# Editing a minibinder against ribosome-recycling factor

The target is ribosome-recycling factor from *Prochlorococcus marinus*.

Target sequence: MKEQEIQSSMNKSVEATQRNFNTIRTGRANASLLDRISVEYYGAETPIKSLASIATVDSQTISIQPFDISCLQAIEKAISMSDLGITPNNDGKVIRINVPPLTEERRKEFCKLASKYAEEGKVALRNIRRDAVDKEKKDEKEGLISIDESRDNQLEIQKFTDKYISLIETKLSEKEKEILKV

Starting binder: PSPRETLFRRIHRLIMRAVARVLREAASGGGISEEEAEEKLEKIRKKFAEAMEKLADFDDEDDPEEMIKELREFLAAL

Folding the sequences together gives this model.
Amino acid sequence: MKEQEIQSSMNKSVEATQRNFNTIRTGRANASLLDRISVEYYGAETPIKSLASIATVDSQTISIQPFDISCLQAIEKAISMSDLGITPNNDGKVIRINVPPLTEERRKEFCKLASKYAEEGKVALRNIRRDAVDKEKKDEKEGLISIDESRDNQLEIQKFTDKYISLIETKLSEKEKEILKV
Amino acid sequence: PSPRETLFRRIHRLIMRAVARVLREAASGGGISEEEAEEKLEKIRKKFAEAMEKLADFDDEDDPEEMIKELREFLAAL
Repeated sequence: MKEQEIQSSMNKSVEATQRNFNTIRTGRANASLLDRISVEYYGAETPIKSLASIATVDSQTISIQPFDISCLQAIEKAISMSDLGITPNNDGKVIRINVPPLTEERRKEFCKLASKYAEEGKVALRNIRRDAVDKEKKDEKEGLISIDESRDNQLEIQKFTDKYISLIETKLSEKEKEILKV
Repeated sequence: PSPRETLFRRIHRLIMRAVARVLREAASGGGISEEEAEEKLEKIRKKFAEAMEKLADFDDEDDPEEMIKELREFLAAL
């Protein structure tokens, strides 16, 4: 029960770190670039991914083929007005966007940003560990648990902390590979 | 056509049939009021939006027949 609460909090920190990594653009074509773009369809804001077939044609090109051709101009406008900074090409049937590659300098810059996010996540994990350890020591001092119980629990808390720090490090490595991949 | 495109067209057809039914009921002399029709249309729009959010995340592990069954049951109950 207490163990589950600590792991849940640590997992939330890892998830938050992953969400920060996802904000870093890699300069390669990926359908996920369009995840947050929507258009109005049948009176509702509707994700482009639900209205079109989206394919990565090559490492820099995304093609977008609407299921309903009447959406074509709305999708083009939504992409053009988005914060992607990419001008769509509309041929009357398919929309294509060309994702510019990152410069080497930009790649280094984004790797530094990813490292910053990872460190922030690790700090959050260490704070959770500190709070949990402090509670164990308080419970021991008040006689609610034995010295042996407190010691065992503190070791388990450290074990969880190391696990989730390692997970952040793994996710950082994966993100760095994405950024540096030409 | 892809599984996602096929599912999109099935959802769209069911929604359009439900909209047409509500409009016919509103137009008939013994049917529903304009206010009742607007309430039903809004429920249909909300259900459509919900279905489109699920379709955006649809993958090979999802069951399209379960999505369609849920939608049919909702629309039949309107």

All structures and binding effects here are computed rather than measured, so they may be mistaken.

## V19→I, E53→Q and D59→E

In the starting binder, V19 on helix 1 rests against target Y42, E53 on helix 2 meets target P47, and loop residue D59 has no lasting contact. Do V19→I, E53→Q and D59→E help or hurt?

Result: They help predicted binding, and this design becomes the current lead. Binder I19 and I15 lack steady contact with target Y42, Q53 only grazes target P47, and binder F48 gains target A44. These contacts do not readily explain the gain.

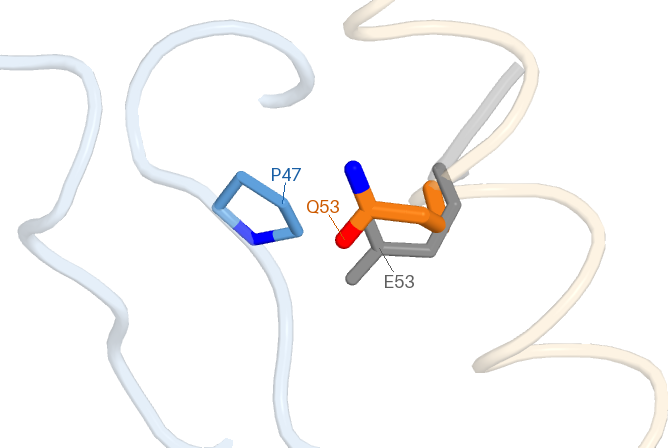
E53→Q beside target P47, with the old side chain gray, the new one orange and the target blue. Dashes in these pictures mark polar contacts in a single prediction; the text follows the consensus of the predictions, so the two can differ.

## R4→I, M16→Y and A49→F

On helix 1, binder R4 touches target F67 and M16 touches target Y42; on helix 2, A49 meets target A44. After R4→I, M16→Y and A49→F, does the binder hold on more or less avidly?

Result: Less avidly, the prediction suggests. Binder I4 keeps target F67, Y16 merely brushes target Y42, and F49 meets target E45, while binder F48 loses target A44. The added rings may fit poorly, and the edits are dropped.

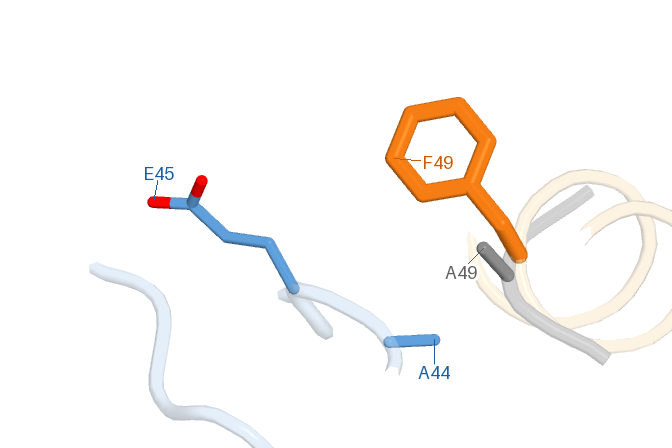
A49→F with target A44 and E45.

## R9→F

Binder R9, on helix 1, lies against target F67 and hydrogen-bonds to its backbone. Would you expect the R9→F design to bind less or more avidly than the current lead?

Result: About equally avidly, as modelled, so the lead stands. Binder F9 keeps the contact without the hydrogen bond, and F8 gains target D68. Contact between rings may offset the lost bond.

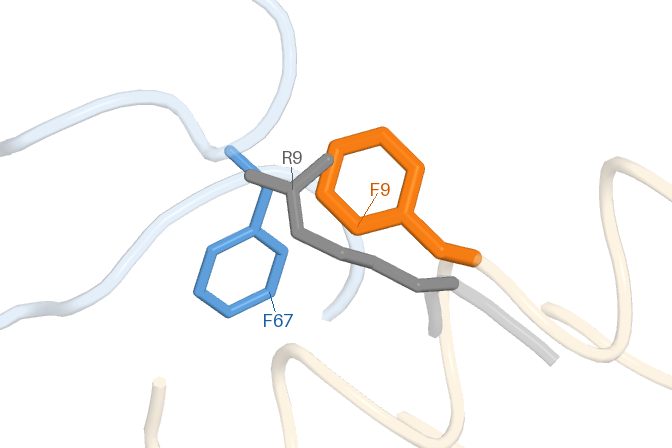
R9→F beside target F67.

## R4→Q, E5→F and A49→L

Binder R4 and E5 both touch target F67 from helix 1, and binder A49 meets target A44. Is complex formation favoured or disfavoured by R4→Q, E5→F and A49→L?

Result: Strongly disfavoured in the prediction, and the binder cannot be placed reliably. Both designs that enlarge binder A49 fare worse, hinting at limited room there, though neither isolates that edit.

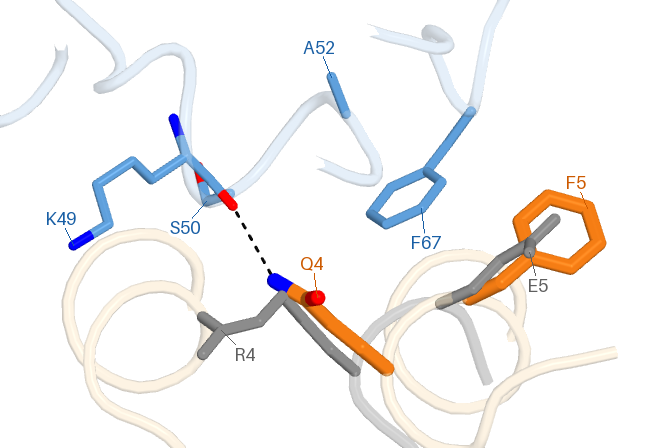
R4→Q and E5→F with target K49, S50, A52 and F67.

## M16→I, F48→W and L55→N

Binder M16 touches target Y42. On helix 2, F48 sits against target Y41, Y42 and A44, and L55 against target S50. Do M16→I, F48→W and L55→N help or hurt?

Result: They hurt predicted binding badly, leaving no trustworthy arrangement of the complex. Tryptophan may be too bulky beside the target tyrosines, but the other edits could also be responsible.

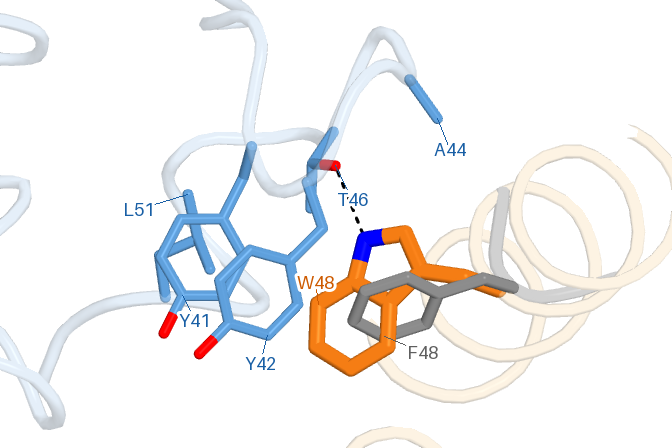
F48→W among target Y41, Y42, A44, T46 and L51.

## R9→F, Q53→E and K69→R

Binder R9 bonds to the backbone of target F67, Q53 grazes target P47, and K69 on helix 3 has no steady partner. After R9→F, Q53→E and K69→R, is binding more or less avid?

Result: Less avid, by prediction. Binder F9 touches target F67, E53 settles against target P47, and R69 stays uninvolved. Since R9→F alone is neutral, suspicion falls on the other edits, perhaps the restored negative charge at position 53.

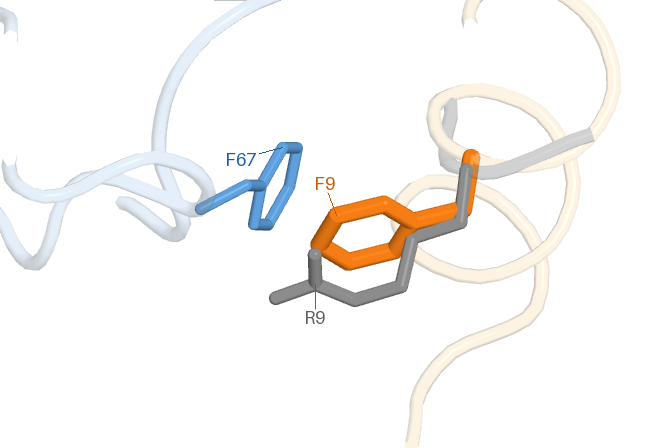
R9→F next to target F67.

## E5→W, H12→L and R45→H

Binder E5 touches target F67, H12 on helix 1 leans on and hydrogen-bonds to target Y41, and R45 on helix 2 meets target G43 and A44. Would you say the design with E5→W, H12→L and R45→H binds less or more avidly than the current lead?

Result: Far less avidly, as computed. The binder's position becomes uncertain, so contacts cannot tell us which edit matters.

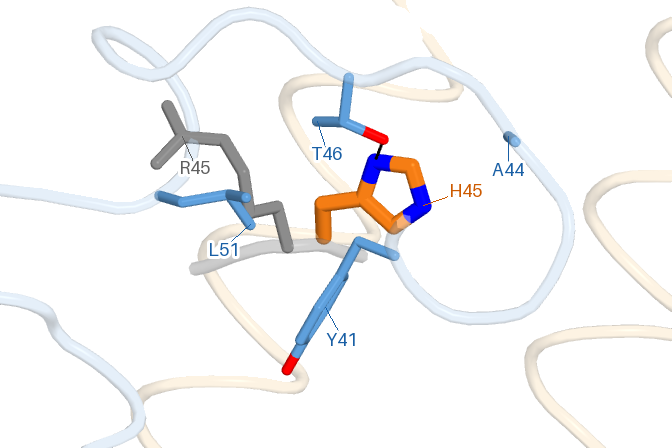
R45→H with target Y41, A44, T46 and L51, the earlier binder overlaid on the new pose.

## R9→F, M16→R and F48→L

Binder R9 engages target F67, M16 touches target Y42, and F48 spans target Y41, Y42 and A44. Is complex formation favoured or disfavoured by R9→F, M16→R and F48→L?

Result: Favoured in the prediction, and all three edits enter the current lead. Binder F9 and R16 keep those partners, while L48 lets go of target Y42. Binder H12 now leans on target Y42, M52 reaches target Y41, and F8 gains target D68. The smaller leucine may let its neighbours settle around the tyrosines, though it is not tested alone.

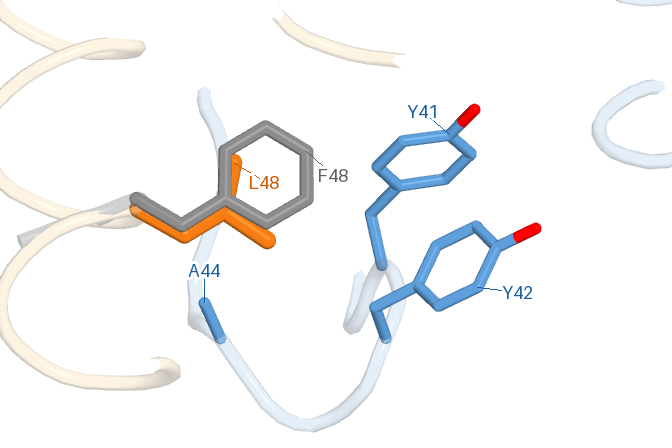
F48→L with target Y41, Y42 and A44.

## H12→Q

Binder H12 hydrogen-bonds to target Y41 and rests against target Y42. Does H12→Q help or hurt?

Result: It helps predicted binding slightly and joins the current lead. Binder Q12 hydrogen-bonds to target Y41 and D68, while L48 loses target Y41. Glutamine's flexible amide can both donate and accept hydrogen bonds, which may suit bridging these residues.

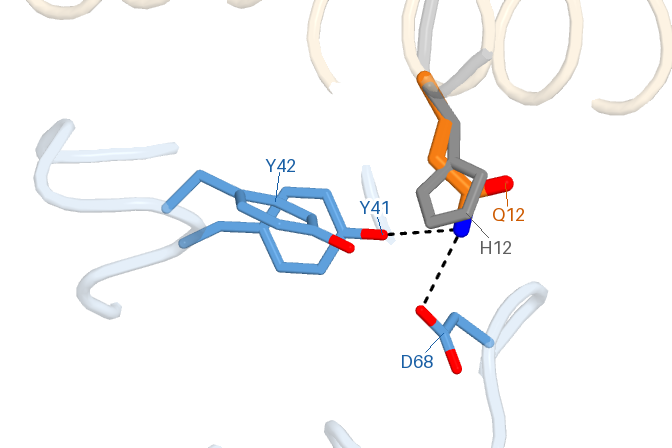
H12→Q with target Y41, Y42 and D68.

## F8→W, F9→W and I19→W

On helix 1, binder F8 nestles among target Y41, L51, F67 and D68. Binder F9 touches target F67, and in this lead I19 reaches target Y42. After F8→W, F9→W and I19→W, does the binder hold on more or less avidly?

Result: Much less avidly, the prediction suggests, with no dependable placement on the target. Crowding at the well-surrounded position 8 is one plausible cause.

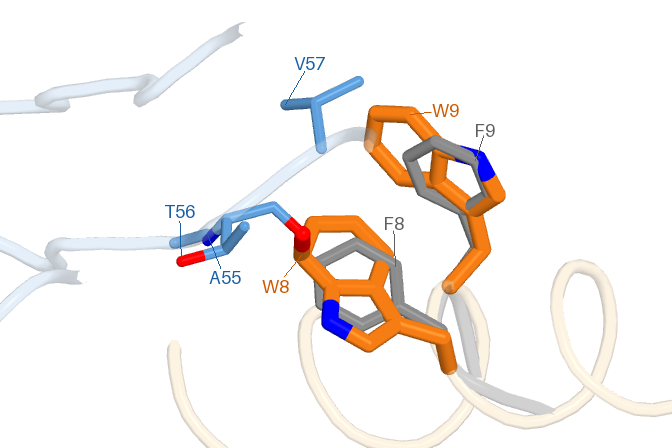
F8→W and F9→W with target A55, T56 and V57, the earlier binder overlaid on the new pose.

## Q53→I

Binder Q53 only skims target P47. Can you tell whether the Q53→I design binds less or more avidly than the current lead?

Result: About equally avidly, as modelled, so Q53 stays. Isoleucine makes no lasting target contact, suggesting that touching the proline from here contributes little.

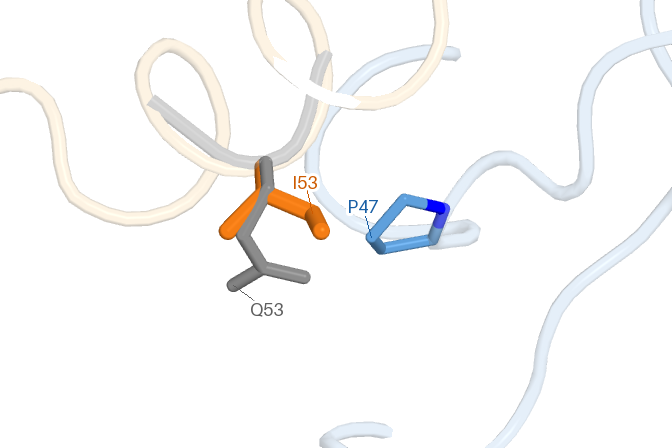
Q53→I with target P47.

## R4→L, F9→Y and R45→H

Binder R4 and F9 lie against target F67, and binder R45 against target G43. Is complex formation favoured or disfavoured by R4→L, F9→Y and R45→H?

Result: Disfavoured, by prediction. All three positions keep their partners, and Y9 adds a hydrogen bond to the backbone of target F67. The contacts leave the decline unexplained, a reminder that an extra bond need not improve a design.

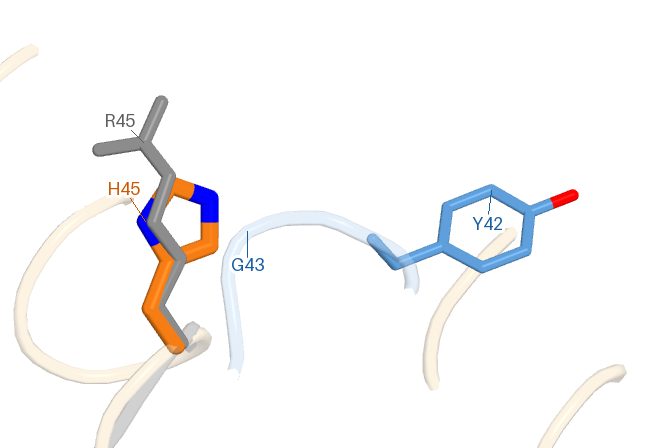
R45→H near target Y42 and G43.

## Q12→H, L48→F and E61→D

Binder Q12 bridges target Y41 and D68, L48 touches target A44, and loop residue E61 has no steady contact. Do Q12→H, L48→F and E61→D help or hurt?

Result: They hurt predicted binding greatly. Both restored rings press on target Y41 and Y42, but binder R16, I19 and M52 lose their contacts with those tyrosines. Because exchanging histidine and glutamine alone matters only slightly, and D61 remains uninvolved, F48 is the likeliest cause.

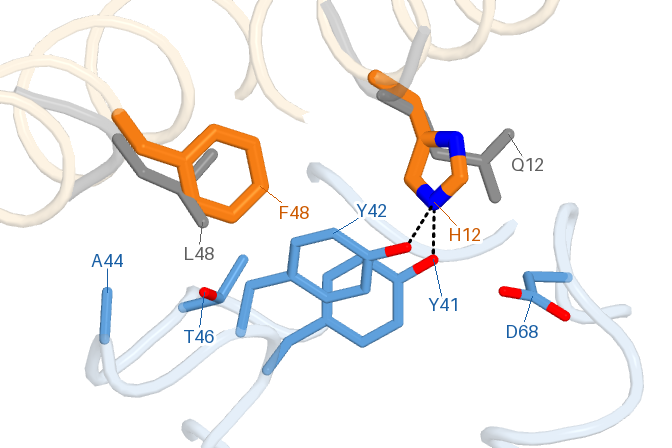
Q12→H and L48→F with target Y41, Y42, A44, T46 and D68.

## F8→W, R45→Y and M52→Y

Binder F8 sits among target Y41, L51, F67 and D68, and R45 meets target G43. On helix 2, M52 touches target Y41, T46 and S50, its backbone hydrogen-bonding to that serine. After F8→W, R45→Y and M52→Y, is binding more or less avid?

Result: Far less avid, as computed, and no reliable pose emerges. Larger rings may overfill the space at positions 8 and 52, though their effects cannot be separated.

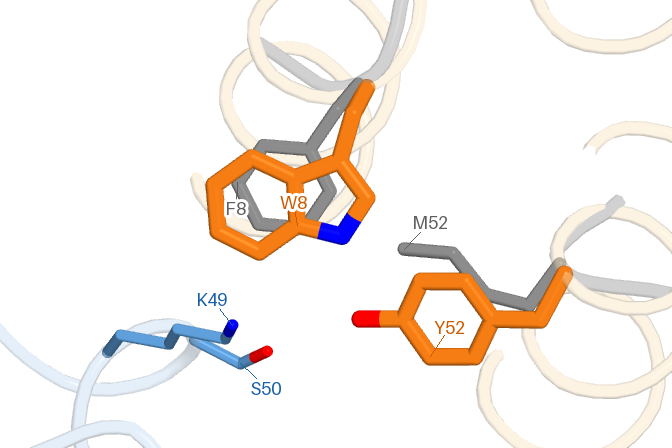
F8→W and M52→Y with target K49 and S50, the earlier binder overlaid on the new pose.

## Q12→V

Binder Q12 hydrogen-bonds to target Y41 and D68. Would you expect the Q12→V design to bind less or more avidly than the current lead?

Result: About equally avidly in the prediction, so the lead is unchanged. Binder V12 rests against target Y41 and Y42, and this nonpolar contact may compensate for the missing bonds.

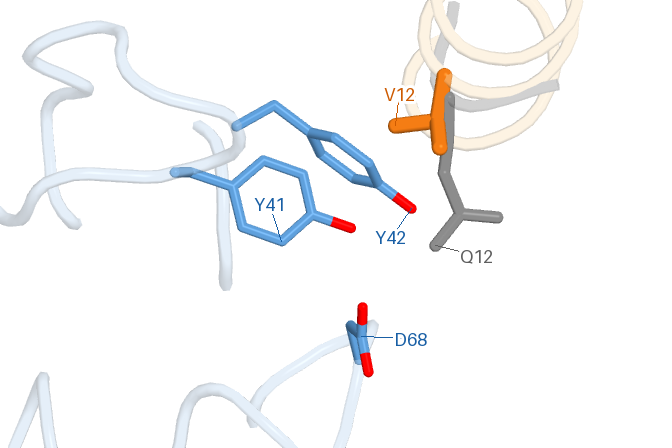
Q12→V with target Y41, Y42 and D68.

## Q12→T

The lead still links target Y41 and D68 through binder Q12. Is complex formation favoured or disfavoured by Q12→T?

Result: Neither; predicted formation is about the same, and Q12 stays. Threonine, shaped much like valine, also lies against target Y41 and Y42. Binder R4 shifts from target F67 to target K49 and the backbone of target A52. The glutamine bridge again seems replaceable.

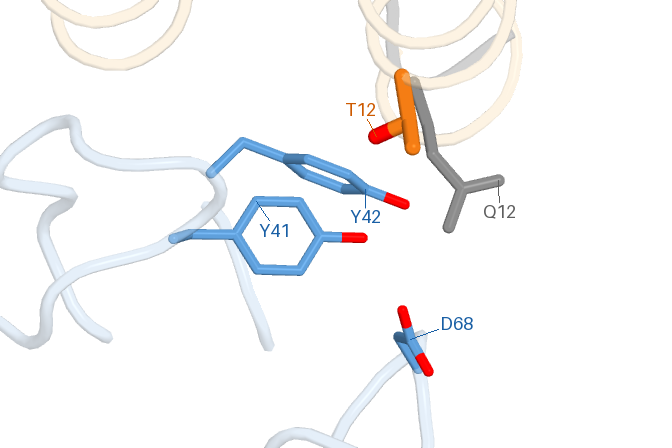
Q12→T with target Y41, Y42 and D68.

## R16→M

Binder R16 lies along target Y42 and, in this lead, hydrogen-bonds to it. Does R16→M help or hurt?

Result: Neither, as modelled, and R16 is retained. Methionine still touches target Y42, so a long, flexible side chain may matter more here than charge or hydrogen bonding.

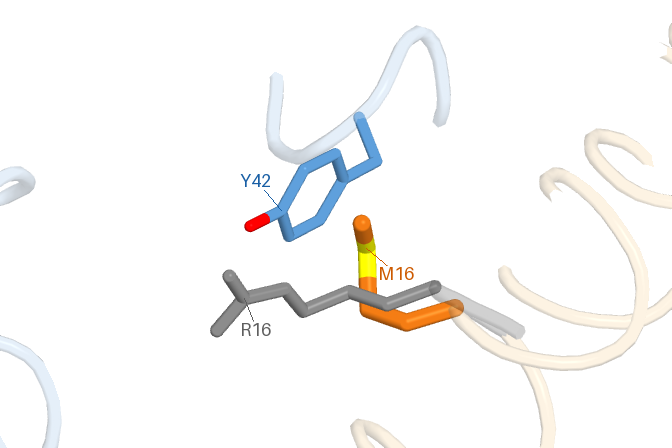
R16→M beside target Y42.

## R4→Q, E5→Y and A56→S

Binder R4 and E5 touch target F67. On helix 2, A56 meets target P47 and bonds through its backbone to target S50. After R4→Q, E5→Y and A56→S, does the binder hold on more or less avidly?

Result: Apparently neither; predicted binding looks unchanged, and the lead stands. Binder Q4 brushes target F67, Y5 lies against it, and S56 preserves alanine's contacts. This tolerance casts further suspicion on A49→L in the earlier design with R4→Q and E5→F.

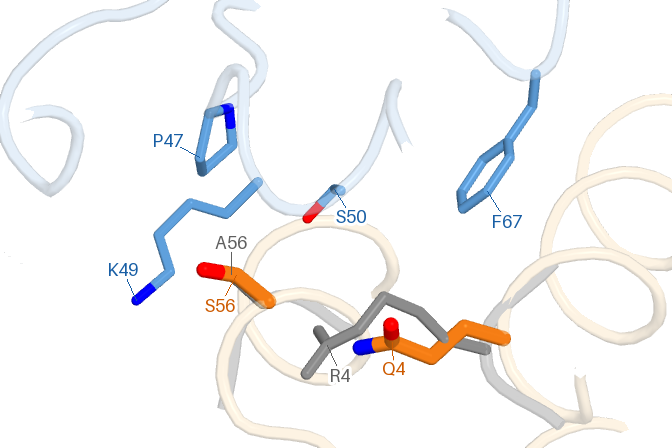
A56→S and R4→Q with target P47, K49, S50 and F67.

## What this target wants from a binder

The overall best design carries R9→F, H12→Q, M16→R, V19→I, F48→L, E53→Q and D59→E. It is predicted to bind far better than the start, with a confidently modelled interface.

Final sequence: PSPRETLFFRIQRLIRRAIARVLREAASGGGISEEEAEEKLEKIRKKLAEAMQKLADFEDEDDPEEMIKELREFLAAL

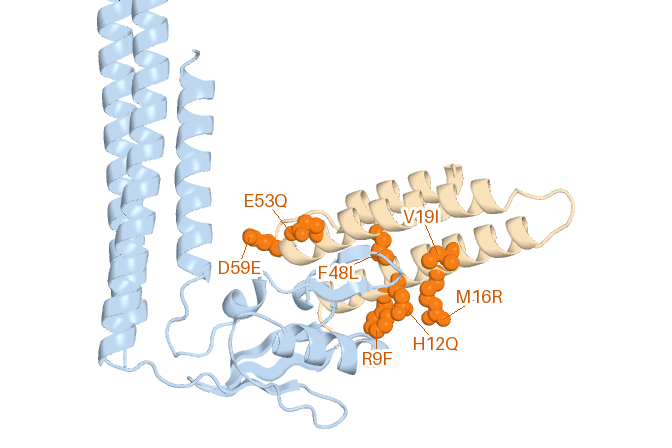
The whole final complex, with the target pale blue, the binder pale orange and side chains that differ from the start as orange spheres.

The predictions favour two helices covering target Y41, Y42 and F67 with side chains of moderate bulk. On binder helix 1, that means phenylalanine at 8, between target Y41 and F67, and phenylalanine or arginine at 9. Glutamine, valine or threonine suits position 12, and flexible arginine or methionine at 16 covers target Y42.

On binder helix 2, they favour leucine over aromatic residues at 48, along with a small alanine at 49, although both preferences are inferred from combined edits. Binder M52 and A56 supply backbone hydrogen bonds to target S50, and every design replacing binder R45 fares worse. Above all, the predictions argue against adding bulk at binder positions 8, 48, 49 and 52.